# Redesigning a nanobody loop against a DUF4406 domain-containing protein

The target is a DUF4406 domain-containing protein from Bacillota, shown here as a sequence that may be one domain of it. The binder is a nanobody, and residues are numbered sequentially along each chain.

Target sequence: MKKIFASLPMAGKSYAEIRKGQESLLRKAKDILGEPVELIESLFTDAPNGSAPLWYLARSLELLSSADYVIFADGWATARGCRIEHRCAVEYGIKILGEEG

Starting nanobody sequence: EVQLVESGGGLVEAGGSLRLSCVASGLSIRSYSMAWFRQVPGQEREFVSHITSSDGSTYYADSVKGRFTISRDNAKNAMYLQMNELKPDDTAVYYCAAGYDWIIAIDIPSPYGFWGQGTQVTVSS

The two are predicted to dock like this:
Amino acid sequence: MKKIFASLPMAGKSYAEIRKGQESLLRKAKDILGEPVELIESLFTDAPNGSAPLWYLARSLELLSSADYVIFADGWATARGCRIEHRCAVEYGIKILGEEG
Amino acid sequence: EVQLVESGGGLVEAGGSLRLSCVASGLSIRSYSMAWFRQVPGQEREFVSHITSSDGSTYYADSVKGRFTISRDNAKNAMYLQMNELKPDDTAVYYCAAGYDWIIAIDIPSPYGFWGQGTQVTVSS
């Protein structure tokens, strides 16, 4: 199955809201690809106490590096983490669904 | 060194009010999303309220919505929880927490990197 990294703004969202957003993006990825897809799990529930923002970003980039495709939610450009993930996908050649490569 | 210090807890009769304070040192709360969690012995920490750093948007657990109000005063580097219409079920240790702007989920404790020591709130019938 193709591994999908889903990038979406998360500030102010509950766990349930984030999950719903990820599921919506996964359905969109399946529709675009026309084949089975699986979501890369990216919700961090095991961060060390006192972890800095860069720790969370580093973990996200590690997961992005294993993706077959990345998909971005509408409004992704308003979130710093999404902007960095998008730049990394572009610069390192990870295919972005719904964008010309 | 980052330190979050809660105060304002105590014993109050059902229907009463309390105002909790969380004063920060070693960080500027302006740069952090802030939250309140509460815990009853033997149970996991429960989400109470959250205020975003970006625009000050506020969020509440369903069990406290309409009764509790989160606020902050960036000049005093302090966050507050006004608790009205208190019920015996609100009895718990209340913790303030701070996390970064892109915390993965507001209602899950692990994304919050900094925590206070807690203040006891006891609501008698």

All structures and binding outcomes below are computed by structure prediction; none has been measured.

## 1. Positions 30, 59 and 102

In the variant with R to S at position 30, Y to H at position 59 and W to E at position 102, the binder's hold on the target is predicted to be stronger than that of the baseline, here the starting design. Position 30, in CDR1, has no steady target contact before or after. In CDR2, Y59 packs on the target's G12, and H59 touches it only lightly. In CDR3, W102 rests on the target's Y56 and L57, whereas E102 packs on P53 and forms a salt bridge with R80. That pairing of opposite charges plausibly contributes, though the three swaps are not separated. All three are carried forward as the new baseline.

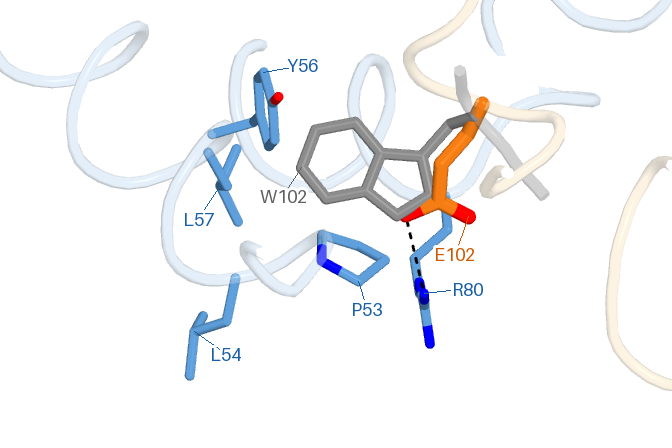
Close-up of W102E with target residues P53, Y56, L57 and R80; the old side chain is gray, the new one orange and the target blue. Throughout, dashed lines are the polar contacts of just the one model drawn; some don't hold up in repeat predictions, and the text doesn't count them.

## 2. Position 110

Swap in S to P at position 110 and the binder is predicted to end up far weaker. In the baseline, the side chain of this CDR3 serine hydrogen-bonds to the backbone of the target's T45. With proline, the model no longer settles on a trustworthy placement, so there are no new contacts to read. A likely reason is that proline has no hydroxyl with which to replace serine's hydrogen bond. The baseline keeps S110.

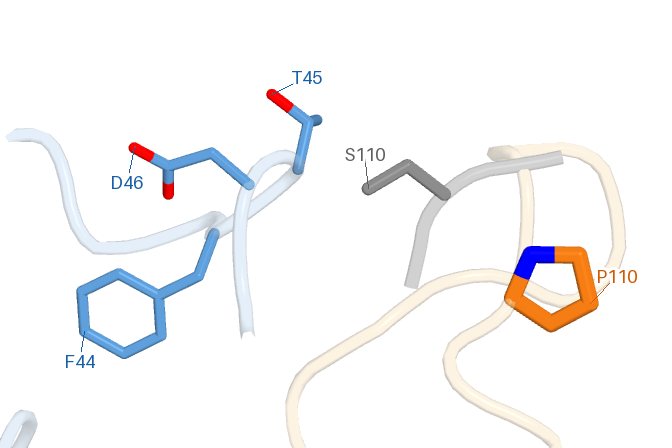
Close-up of S110P with target residues F44, T45 and D46.

## 3. Positions 104 and 110

The predicted outcome of I to G at position 104 with S to T at position 110 is a gain in binding to the target. Both positions are in CDR3. I104 has only light contact with the target's M10, K13 and I18, and G104 has much the same. T110 keeps the side-chain hydrogen bond to the backbone of T45 and adds packing on T45 and A47. Elsewhere, D101 loses its packing on A11, and I106 loses its packing on S14. Threonine's extra methyl group may account for the added packing, but the two swaps are not tested apart. Both enter the baseline.

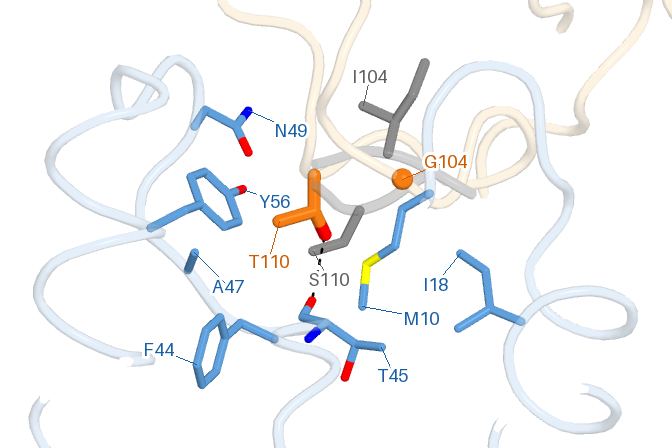
Close-up of I104G and S110T with target residues M10, I18, T45 and A47.

## 4. Positions 107 and 113

Binding was evaluated for D to Y at position 107 with G to E at position 113, a pair predicted to hurt binding badly. D107, in CDR3, packs on the target's S14, and its side chain hydrogen-bonds to the backbone of Y15. G113, near the end of the loop, only brushes N49 and G50. The variant has no reliable modelled placement. Losing the aspartate's acid group is one plausible cause, but G113E could equally be responsible. Neither swap is kept.

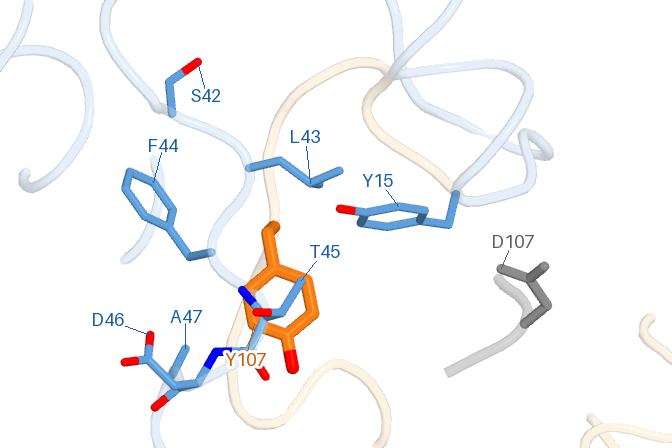
Close-up of D107Y, laid onto the earlier design's pose, with target residues Y15, L43, F44 and T45.

## 5. Positions 100 and 106

Model output for Y to W at position 100 with I to N at position 106: severely impaired binding to the target. In the baseline, Y100 packs on the target's A52 and P53. I106 packs on G12 and K13 and shares a backbone-to-backbone hydrogen bond with K13. Both are CDR3 residues, and with both changed the model cannot place the binder with confidence. Polar asparagine is probably a poorer packing residue than isoleucine, though the larger tryptophan may also contribute. The baseline stands.

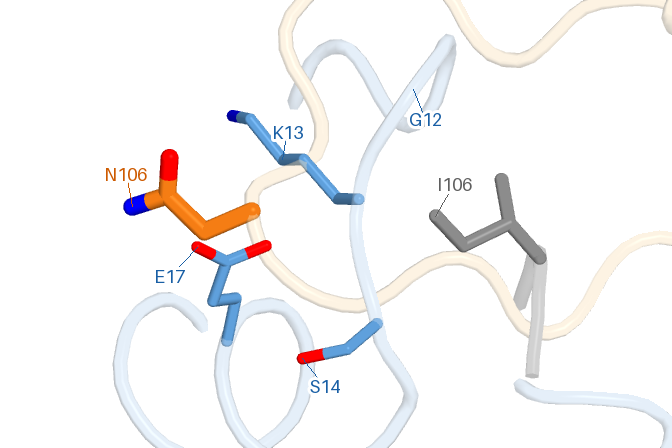
Close-up of I106N, laid onto the earlier design's pose, with target residues G12, K13 and S14.

## 6. Positions 101 and 107

For D to E at position 101 with D to G at position 107, the predicted outcome is a large loss of affinity. D101, in CDR3, has slight contact with the target's A11 and G12. D107 contributes its packing on S14 and its side-chain hydrogen bond to the backbone of Y15. No dependable complex is predicted for the variant. Glycine has no side chain to make that hydrogen bond, which may explain the loss, but the effect of D101E is not isolated. Both aspartates stay.

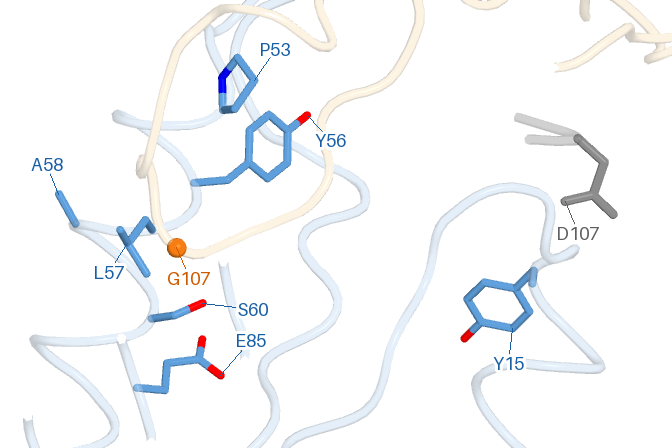
Close-up of D107G, laid onto the earlier design's pose, with target residues Y15, P53 and Y56.

## 7. Position 102

In the E to I variant at position 102, the binder's hold on the target is predicted to be much weaker. E102 packs on the target's P53 and forms a salt bridge with R80. I102 loses both and makes only glancing contact with A11. Because this is the only swap, the loss can be assigned to it: an uncharged isoleucine cannot pair with the positive charge of R80, which is the likely reason. E102 remains in the baseline.

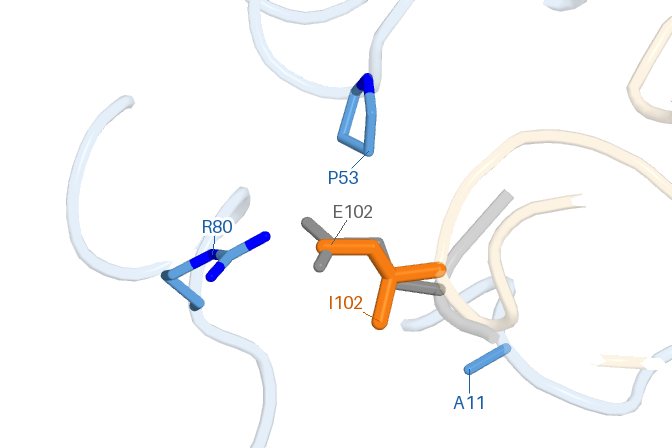
Close-up of E102I with target residues A11, P53 and R80.

## 8. Position 105

Swap in A to M at position 105 and the binder is predicted to end up a stronger binder. A105, in CDR3, packs on the target's Y15. M105 still does so, reaches L43 as well, and shows a backbone-to-backbone hydrogen bond with K13. The longer, hydrophobic side chain offers more surface for packing, which probably helps. With no other change in the variant, the gain belongs to this swap, and M105 joins the baseline.

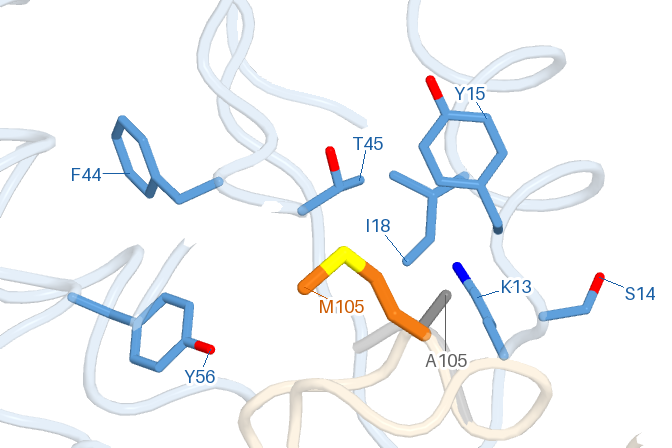
Close-up of A105M with target residues K13, Y15, I18 and F44.

## 9. Position 106

The predicted outcome of I to P at position 106 is a large loss of binding to the target. I106 packs on the target's G12 and K13 and shares a backbone-to-backbone hydrogen bond with K13. P106 keeps only the packing on G12, while T110 loses its packing on T45. Proline's ring restricts the backbone, so it may suit a position that bonds through its backbone poorly. This is a single swap, so the loss is its own. I106 is retained.

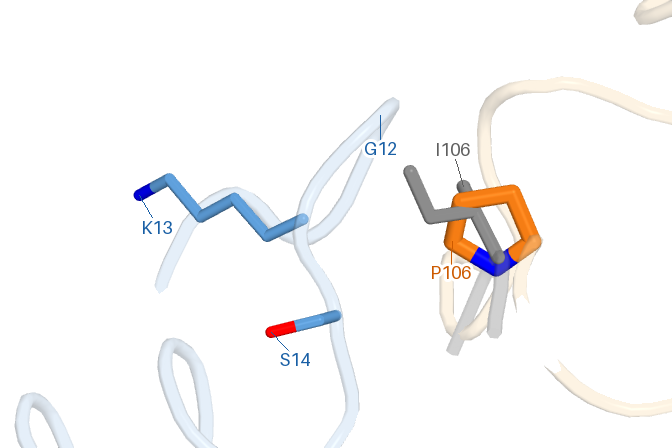
Close-up of I106P with target residues G12, K13 and S14.

## 10. Positions 101 and 106

Binding was evaluated for D to Y at position 101 with I to L at position 106, which together are predicted to hurt binding badly. Y101 gains packing on the target's A11 and G12 and a backbone-to-backbone hydrogen bond with G12, where D101 had only faint contact. L106 keeps the backbone hydrogen bond with K13 and the packing on G12 but gives up the packing on K13. That small loss does not explain so large a fall, and the contacts offer no better account. The baseline is unchanged.

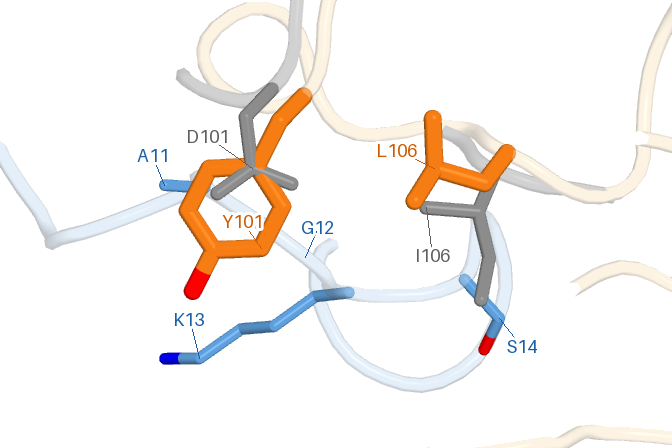
Close-up of D101Y and I106L with target residues A11, G12, K13 and S14.

## 11. Positions 100, 106 and 107

Model output for Y to F at position 100, I to L at position 106 and D to S at position 107: severely impaired binding to the target. The baseline residues pack on A52 and P53 (Y100), on G12 and K13 (I106) and on S14 (D107), with D107 also hydrogen-bonding to the backbone of Y15. The variant yields no placement that can be trusted. Serine is polar but lacks aspartate's negative charge, a possible factor among three inseparable swaps. None is adopted.

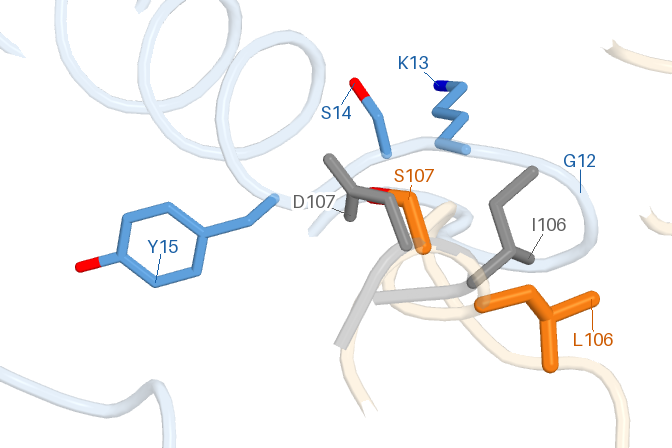
Close-up of I106L and D107S, laid onto the earlier design's pose, with target residues G12, K13, S14 and Y15.

## 12. Positions 100 and 108

For Y to H at position 100 with I to M at position 108, the predicted outcome is no real change in affinity. H100 keeps the packing on the target's P53 but loses that on A52. M108 holds on to T45, as I108 does, and adds Y15, while the neighboring M105 also gains packing on T45. The small losses and gains may offset each other. With no predicted advantage, the pair is not carried forward.

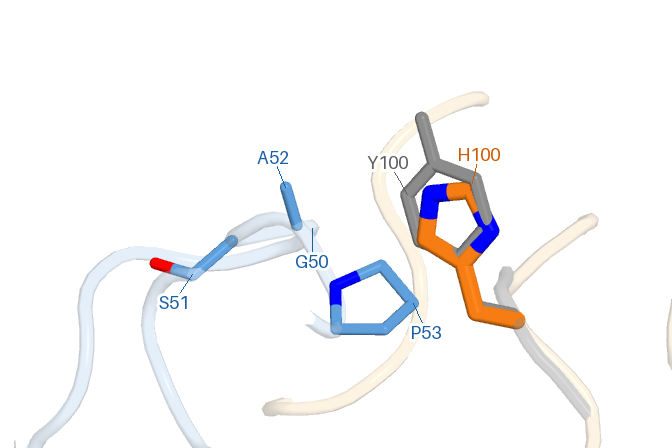
Close-up of Y100H with target residues G50, S51, A52 and P53.

## 13. Positions 101 and 107

In the variant with D to E at position 101 and D to P at position 107, the binder's hold on the target is predicted to be much weaker. D101 touches A11 and G12 only lightly, while D107 packs on S14 and hydrogen-bonds through its side chain to the backbone of Y15. Here the predicted complex is too uncertain to interpret. Proline's side chain cannot form a hydrogen bond like the aspartate's, which may matter, but D101E remains a confounder. Both aspartates stay in the baseline.

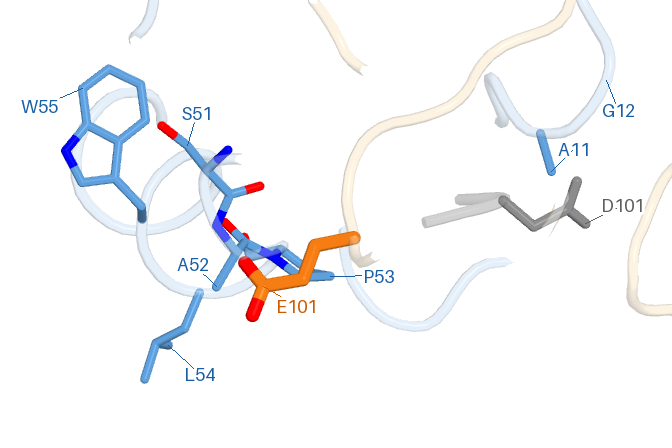
Close-up of D101E, laid onto the earlier design's pose, with target residues A11, G12, A52 and P53.

## 14. Positions 100 and 105

Swap in Y to I at position 100 and M to W at position 105, and the binder is predicted to end up a weaker binder. I100 retains the packing on A52 and P53 and adds Y56. W105 keeps its hydrogen bond with K13 and packs on M10, Y15, I18, R19 and L43. Yet E102 and I103 both lose their packing on P53, and I108 trades T45 for Y15 and L43. Tryptophan's bulk may disturb these neighbors, though the two swaps cannot be told apart. Y100 and M105 are kept.

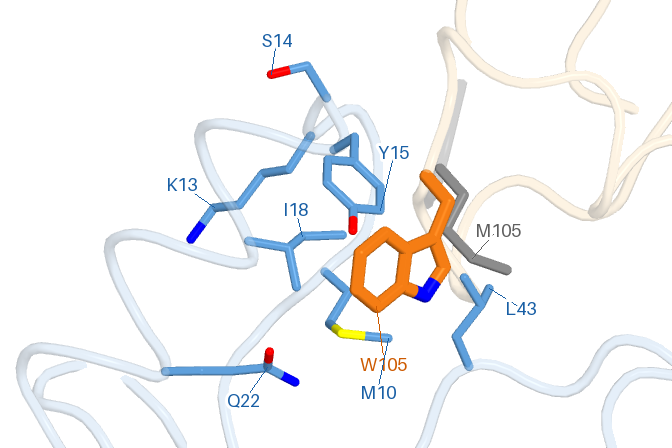
Close-up of M105W with target residues M10, Y15, I18 and L43.

## 15. Positions 108, 110 and 112

The predicted outcome of I to T at position 108, T to V at position 110 and Y to E at position 112 is a large loss of binding to the target. I108 packs on the target's T45, and Y112 grazes N49 and G50. T110 does more: it packs on T45 and A47, hydrogen-bonds through its side chain to the backbone of T45, and pairs backbone to backbone with G50. The variant has no credible modelled pose. Valine lacks threonine's hydroxyl, a likely contributor, but the three swaps are confounded. The baseline holds.

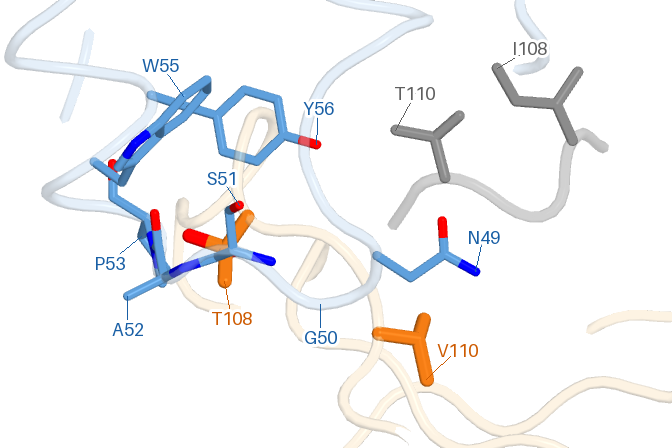
Close-up of I108T and T110V, laid onto the earlier design's pose, with target residues N49, G50, A52 and Y56.

## 16. Positions 101 and 111

Binding was evaluated for D to Y at position 101 with P to E at position 111, which together are predicted to hurt binding badly. Both baseline residues make only light contact, D101 with the target's A11 and G12 and P111 with G50 and Y56. The model finds no convincing placement for the variant. Such slight contacts do not explain a loss of this size, and neither swap can be singled out. D101 and P111 remain.

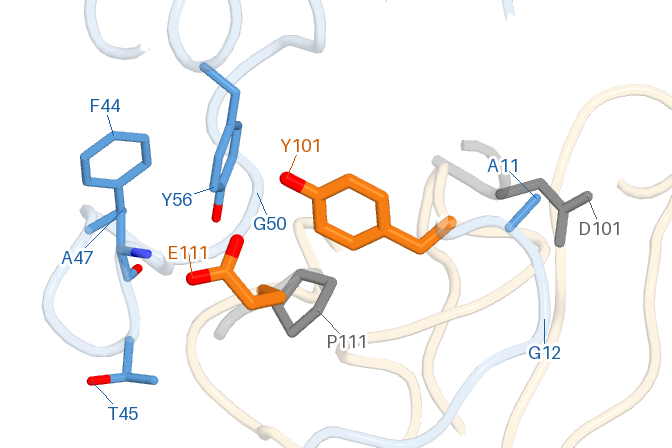
Close-up of D101Y and P111E, laid onto the earlier design's pose, with target residues A11, G12, G50 and Y56.

## 17. Position 50

Model output for H to D at position 50: severely impaired binding to the target. H50, in CDR2, barely reaches the target's G12. The side chain of D50 hydrogen-bonds to the backbone of Y15 and A16, but the binder as a whole now sits differently on the target. The new negative charge may favor this altered arrangement; in any case, the added hydrogen bonds do not rescue predicted binding. As the only swap, H50D accounts for the loss, and H50 stays.

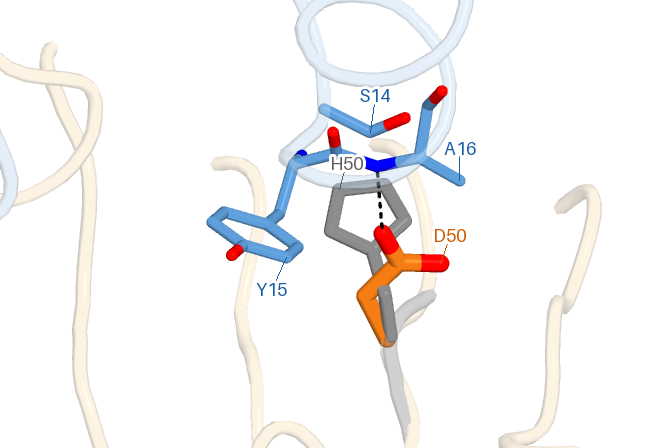
Close-up of H50D, with the old binder laid onto the new pose, and target residues S14, Y15 and A16.

## 18. Positions 100, 104 and 110

For Y to F at position 100, G to P at position 104 and T to E at position 110, the predicted outcome is a large loss of affinity. F100 keeps the packing on A52 and P53 and adds S51, and P104 now packs on M10 and Y56. E110 retains the packing on T45 and the backbone pairing with G50, but loses the side-chain hydrogen bond to T45 and the packing on A47. E102 and I103 also come away from P53. Glutamate's larger, charged side chain may fit poorly here, though the blame cannot be divided. The baseline is untouched.

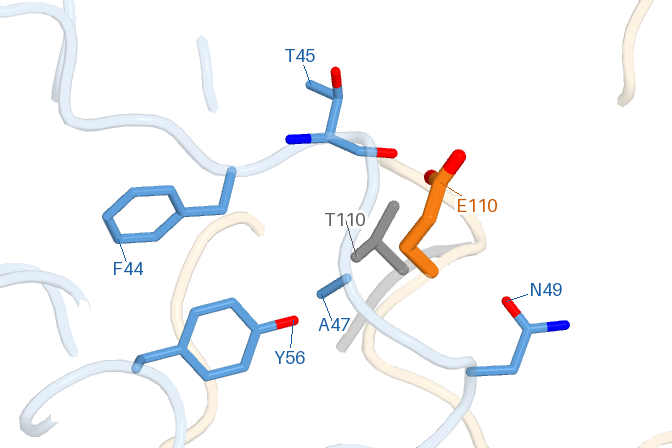
Close-up of T110E with target residues F44, T45, A47 and Y56.

## 19. Positions 100, 107 and 113

In the variant with Y to F at position 100, D to Y at position 107 and G to S at position 113, the binder's hold on the target is predicted to be much weaker. Y100 packs on A52 and P53, D107 on S14 with its hydrogen bond to the backbone of Y15, and G113 brushes N49 and G50. The model gives no firm placement once all three change. Tyrosine cannot supply aspartate's negative charge, a plausible but unisolated cause. The baseline stays as it is.

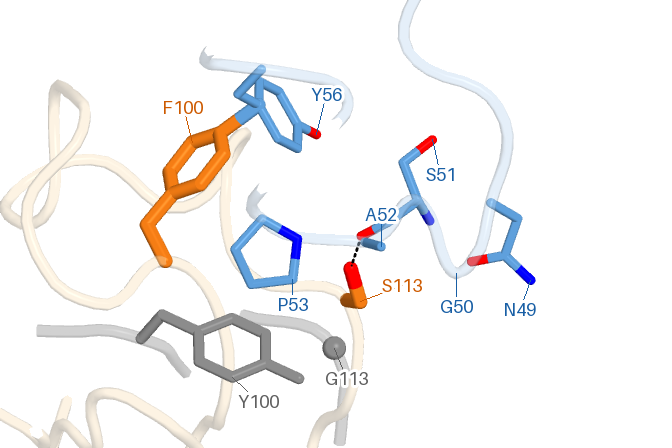
Close-up of Y100F and G113S with target residues N49, G50, A52 and P53.

## The best design

The overall best is the baseline set by A to M at position 105. It also carries S30, H59, E102, G104 and T110, and is predicted to bind far better than the starting design.

Final nanobody sequence: EVQLVESGGGLVEAGGSLRLSCVASGLSISSYSMAWFRQVPGQEREFVSHITSSDGSTHYADSVKGRFTISRDNAKNAMYLQMNELKPDDTAVYYCAAGYDEIGMIDIPTPYGFWGQGTQVTVSS

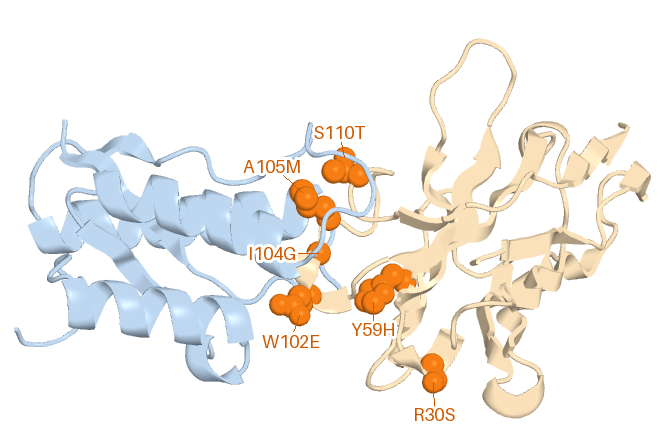
The whole final complex, with the target pale blue, the binder pale orange and the side chains that differ from the start shown as orange spheres.

## What this target wants from a binder

The predictions favor a CDR3 that combines hydrophobic packing with a few well-placed polar groups. The clearest lesson is at position 102, where an acidic side chain can pair with the target's R80; isoleucine there, tested alone, costs much of the predicted binding. Position 105 favors a long, flexible hydrophobic residue against Y15 and L43. Methionine is better than alanine in isolation, while tryptophan appears only in a weaker pair.

Position 110 favors a small side chain with a hydroxyl that can reach the backbone of T45. Threonine arrives alongside another swap, but proline fails alone, and valine and glutamate fail in company. Position 106 favors isoleucine, which packs on G12 and K13 and bonds to K13 through its backbone. Proline is clearly disfavored; leucine and asparagine fail only in combinations.

Position 107 is best left as aspartate, facing S14 and the backbone of Y15. Every replacement tried there goes with a large predicted loss, though never alone. At position 100, an aromatic residue with some polarity seems suitable against P53: tyrosine serves well and histidine is tolerated beside I108M, while phenylalanine's own effect is unresolved. Position 108 accepts isoleucine or, in that same pair, methionine. In CDR2, H59 both packs on G12 and hydrogen-bonds to its backbone in the final model, and an acid at position 50 is best avoided.

More contact is not always better: several variants gain packing or hydrogen bonds and are still predicted to bind worse. The safer course is to preserve the contacts that already work together and to test swaps singly wherever a combination leaves the cause open.